The target is the type VI secretion system lipoprotein TssJ from Photobacterium.

Target sequence: MKRRPFINRGALIYSAIGVISSLLLGCSSNDNTAFVPAMDISVNLAASEDINTFDDGQSRPVIIRLYQLVDTGNFQKSDFITLYESDKSVLADSLVDSTTVAPVIPGEQRTFQLEIQQQAKFIAVLAEFADYESAAPKAYTAIVEEPEDYPLIIRITSNKVEISQPVEDAWWNVF

Starting nanobody, numbered sequentially along the chain: QVQLVESGGGLVQPGRSLRLSCAASGYTFSKLRMAWYRQAPGKQRELVASISGRGRTKYADSVKGRFTISRDNGKNTVYLQMNSLKPEDTAVYYCNVVGLDYWGQGTQVTVSS

All structures and effects described here come from computation and remain unverified by experiment.

The S50Y mutation replaces a binder CDR2 serine that hydrogen-bonds to target Glu168. Predicted binding is weaker than for the starting design, which is retained. The mutant has no reliable pose, possibly because a bulky ring cannot fit where the small hydroxyl meets the carboxylate.

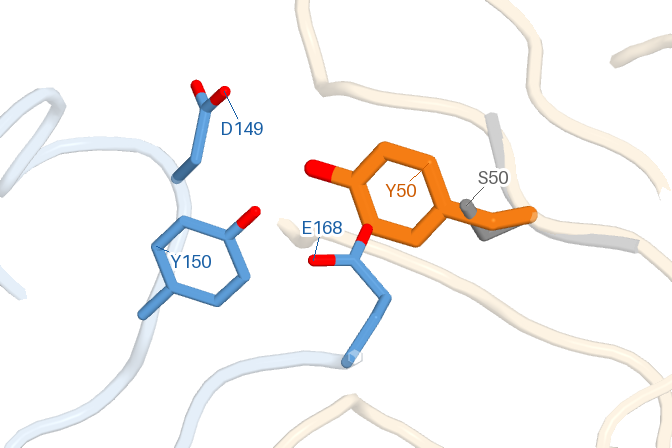
S50Y laid onto the earlier pose near target Asp149, Tyr150 and Glu168, with the old side chain gray, the new one orange and target residues blue. These views use one predicted model apiece and draw its polar contacts as dashes; only those that persist from model to model count as bonds in the text.

R33H alters a CDR1 arginine that forms salt bridges with target Asp149 and Glu168 and hydrogen-bonds to Tyr150. The modelled interaction is about as strong as before, and the starting design stays. In a shifted pose, the histidine hydrogen-bonds to the backbone of target Asp149 and rests against Tyr150 and Pro151. New contacts, including a hydrogen bond from binder Ser52 to target Asp149, may offset the lost salt bridges.

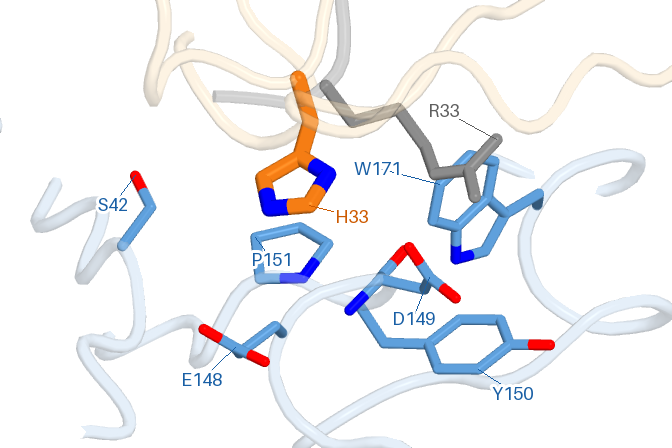
R33H, with the old binder laid onto the new pose, near target Asp149, Tyr150 and Pro151.

G99L and Y102N together change CDR3, where Gly99 grazes target Ile153, Pro166 and Trp171, and Tyr102 grazes target Gln109. The pair is predicted to bind less well than the best design so far and is dropped. No dependable pose emerges, and the effects of the two mutations cannot be separated.

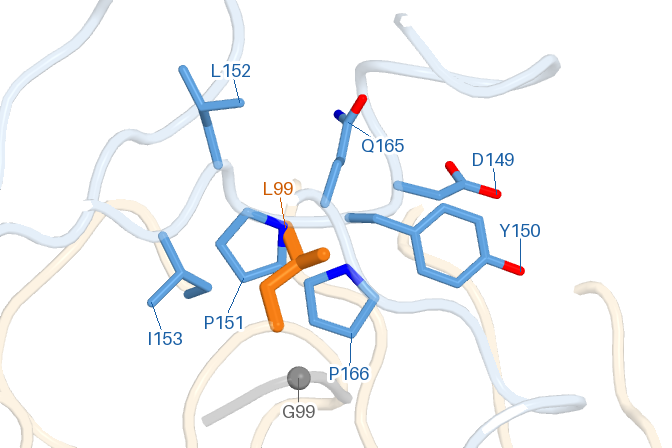
G99L laid onto the earlier pose near target Pro151, Ile153 and Pro166.

L100D replaces a CDR3 leucine lying against target Asn44. Computed binding goes down, so the leucine stays. The mutant's placement is uncertain, but a carboxylate is plausibly a poor substitute for nonpolar packing on an already acidic surface.

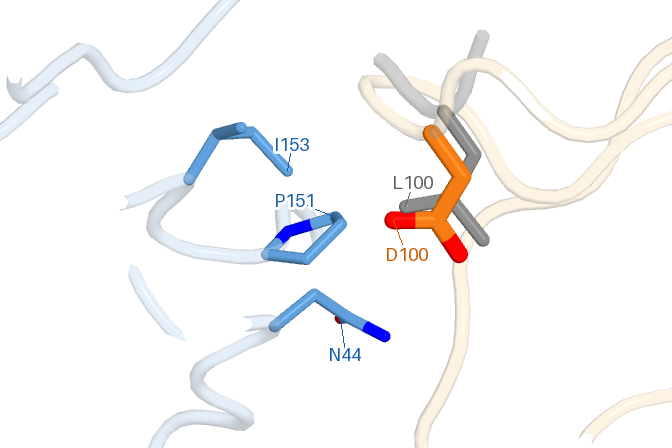
L100D laid onto the earlier pose near target Asn44, Pro151 and Ile153.

G99A adds only a methyl group to the binder glycine beside target Ile153, Pro166 and Trp171. It leaves the predicted hold on the target looser and is not kept. The complex is poorly defined, and such a small change suggests either very little room or a backbone conformation that favors glycine.

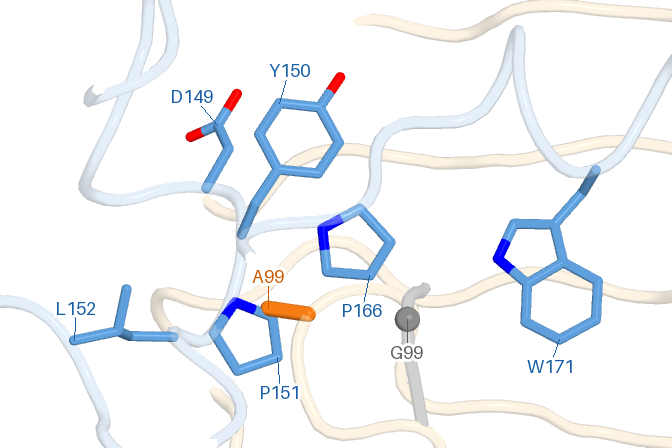
G99A laid onto the earlier pose near target Pro151, Pro166 and Trp171.

Y27N and G99D combine a change at the same glycine with removal of a CDR1 ring that contacts target Thr111. Predicted binding is lower than for the best design so far, and both are discarded. No trustworthy pose is found. Losing the glycine could suffice, so the contribution of binder Tyr27 remains unclear.

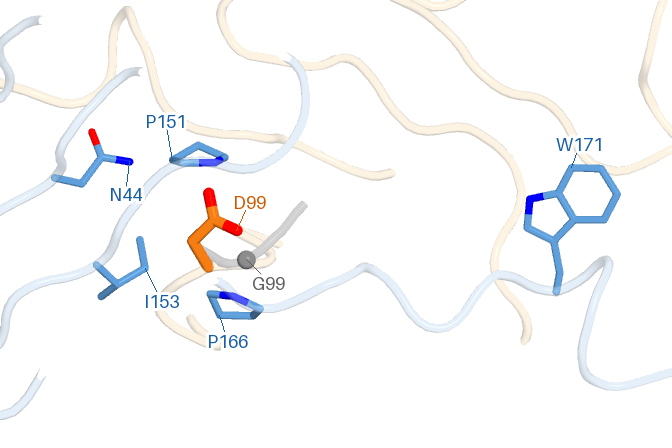
G99D near target Pro151, Ile153, Pro166 and Trp171.

G99Y puts an aromatic side chain where the binder only brushes target Ile153, Pro166 and Trp171. The modelled interaction is undermined, and glycine is retained. The mutant lacks a settled pose, consistent with a site that does not readily accept a side chain, even near hydrophobic target residues.

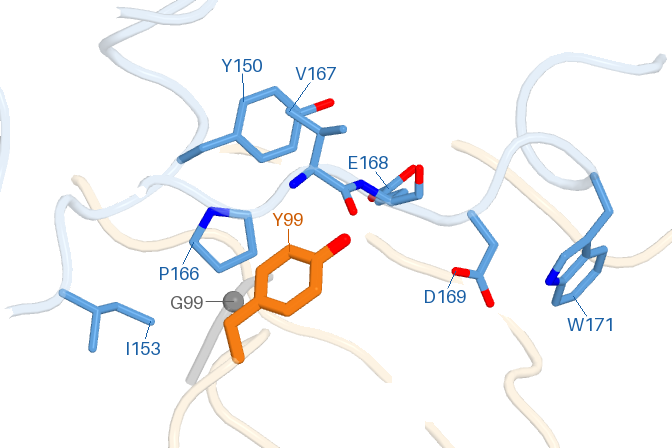
G99Y near target Tyr150, Ile153, Pro166 and Trp171.

L32H changes a CDR1 leucine in marginal contact with target Ser42, Glu148 and Asp149. The mutant is computed to be worse than the best design so far and is set aside. Its pose is unresolved, and those faint contacts do not explain the loss, although the leucine may support the loop's shape.

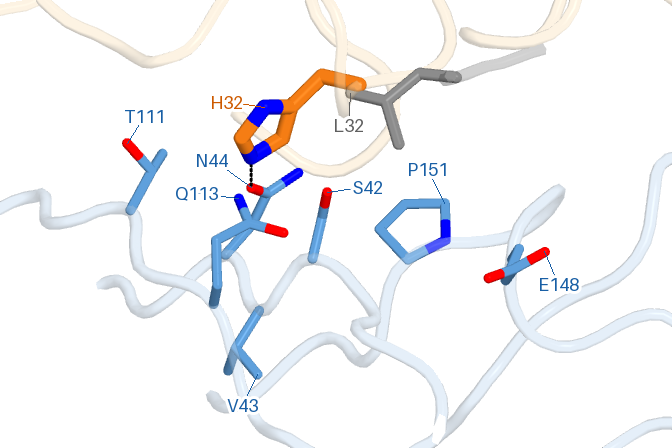
L32H near target Ser42, Glu148 and Pro151.

R56N removes a CDR2 arginine that pairs with target Glu146 and Asp149. Predicted binding goes up, and this mutant becomes the best design so far. The asparagine makes no persistent target contact, and binder Ser50 loses its packing against target Glu168. The contacts do not account for the gain, but they suggest that these salt bridges are dispensable.

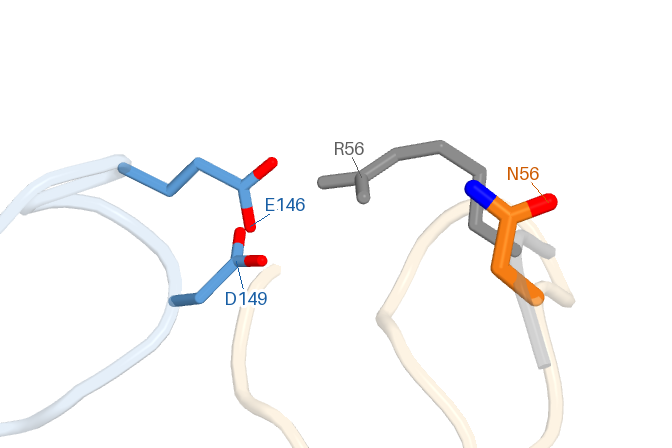
R56N near target Glu146 and Asp149.

F29S replaces a CDR1 phenylalanine that has no lasting contact with the target. The modelled hold becomes tighter, and the mutation is carried forward with R56N. The serine also stays clear of the target, but the pose shifts. Binder Arg33 gains a salt bridge to target Glu146, and framework Tyr37 reaches target Trp172 and the backbone of Glu168, while some packing by binder Arg33, Leu47 and Val97 is lost. The benefit is probably indirect, perhaps through a change in how CDR1 sits.

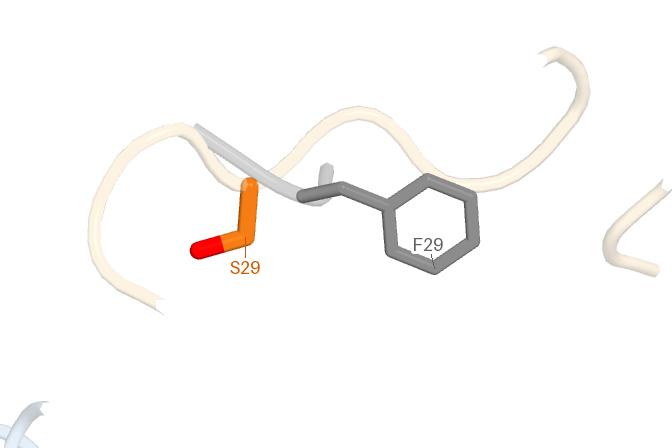
F29S, with no target residue close enough to be drawn.

S50I and G99H replace the binder serine hydrogen-bonded to target Glu168 and the glycine skimming target Pro151, Ile153, Pro166 and Trp171. Predicted binding falls far below that of the best design so far, and neither is kept. There is no credible pose. Both positions have already fared poorly with larger residues, so either mutation could be responsible.

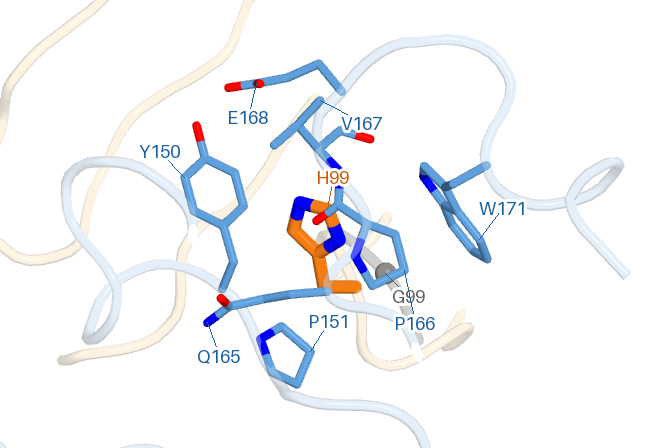
G99H laid onto the earlier pose near target Pro151, Pro166 and Trp171.

R33K and V98I are both conservative mutations. Binder Arg33 forms salt bridges with target Glu146, Asp149 and Glu168, while binder Val98 lies against target Tyr150, Val167 and Glu168. The computed interaction is reinforced, and both join the best design so far. The lysine keeps the bridges to Glu146 and Glu168 and the backbone hydrogen bond with Asp149, and adds a hydrogen bond to Tyr150. The isoleucine still contacts Tyr150 and Glu168. As the pose shifts, binder Gln1, Lys31 and Leu32 gain packing on target Gln109, Glu148 and Ser42, respectively, while binder Tyr37 loses its recent contacts. Retaining charge and hydrophobicity with different shapes may improve the fit, though neither mutation can be credited alone.

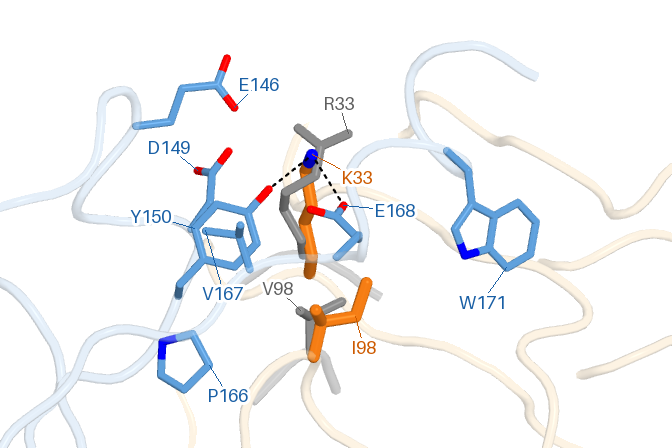
R33K and V98I near target Glu146, Asp149, Tyr150 and Glu168.

K31V and K33D replace two CDR1 lysines, the first paired with target Glu148 and the second with target Glu146 and Glu168. The mutant is predicted to be far worse than the best design so far and is dropped. It adopts no reliable pose. Removing both positive charges and placing a carboxylate against this acidic patch probably turns attraction into repulsion.

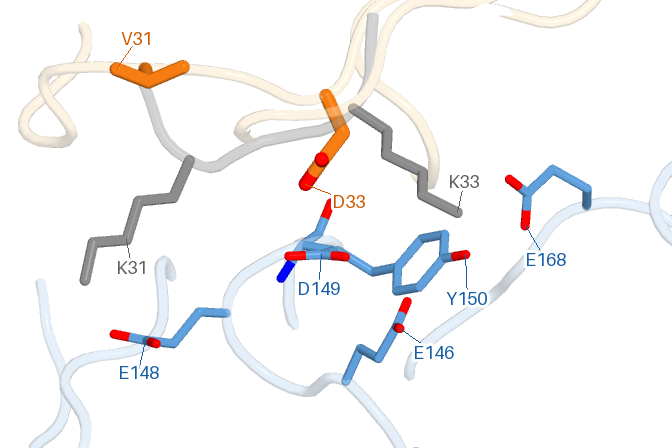
K31V and K33D laid onto the earlier pose near target Glu146, Glu148, Asp149 and Glu168.

K33H changes only the binder lysine that bridges target Glu146 and Glu168 and hydrogen-bonds to Tyr150. Predicted binding drops sharply, so the lysine stays. The model cannot place this mutant with confidence. Histidine, shorter and mostly uncharged, was tolerated here in the starting design, which suggests that the interface has come to depend more on this charge, perhaps because binder Arg56 is gone.

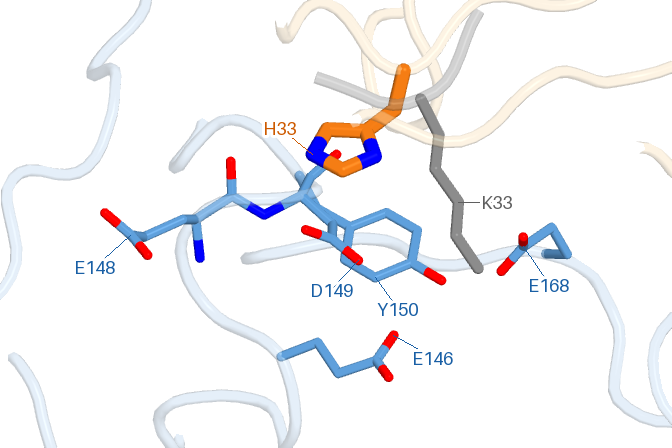
K33H laid onto the earlier pose near target Glu146, Tyr150 and Glu168.

R54K and N56R alter CDR2, where Arg54 forms a salt bridge with target Asp149 and Asn56 makes no stable contact. The modelled hold is left about as it was, and the pair is not adopted. Neither new side chain engages the target steadily, so restoring arginine at 56 does not restore its original salt bridges. Charge pairing from these two positions appears to matter little.

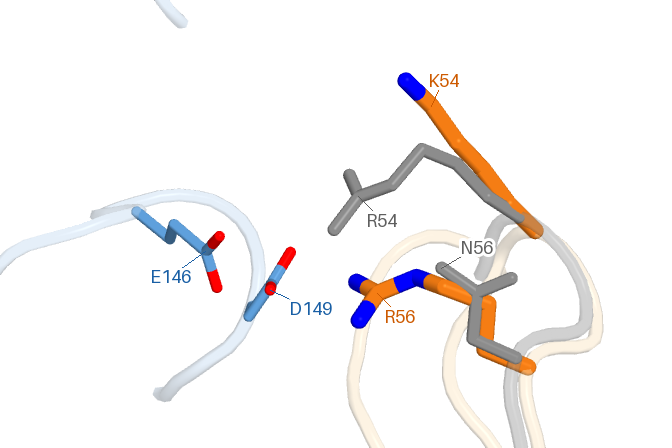
R54K and N56R near target Glu146 and Asp149.

The best design overall carries F29S, R33K, R56N and V98I. It has a confidently modelled interface and is predicted to bind far better than the starting nanobody.

Final sequence: QVQLVESGGGLVQPGRSLRLSCAASGYTSSKLKMAWYRQAPGKQRELVASISGRGNTKYADSVKGRFTISRDNGKNTVYLQMNSLKPEDTAVYYCNVIGLDYWGQGTQVTVSS

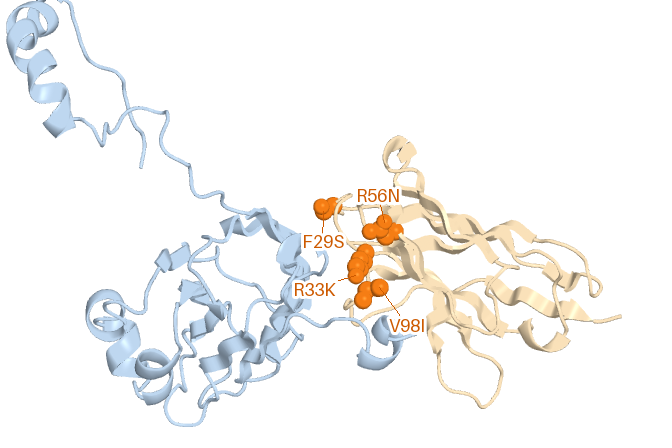
The final complex, with the target pale blue, the binder pale orange and side chains that differ from the start shown as orange spheres.

The predictions favor a binder that meets the target's acidic loop residues with well-placed positive charge from CDR1. Binder Lys33 reaches target Glu146 and Glu168, and binder Lys31 pairs with target Glu148, although Lys31 is never tested alone. Nonpolar side chains suit the adjoining surface, with binder Leu32, Val97 and Ile98 covering target Tyr150 and Pro151, and binder Leu100 against target Asn44. In the final model, binder Leu47, Ser50 and Lys58 also contact target Trp172, binder Tyr27 meets target Thr111 and Gln113, and binder Asp101 pairs with target Arg155.

On the binder, the predictions also favor glycine at 99, small serines at 29 and 50, and no particular need for positive charge at 56. They argue against any of the side chains tried at 99, bulk at 50, histidine at 32, aspartate at 100, and loss of the positive charge at 33 in the final interface.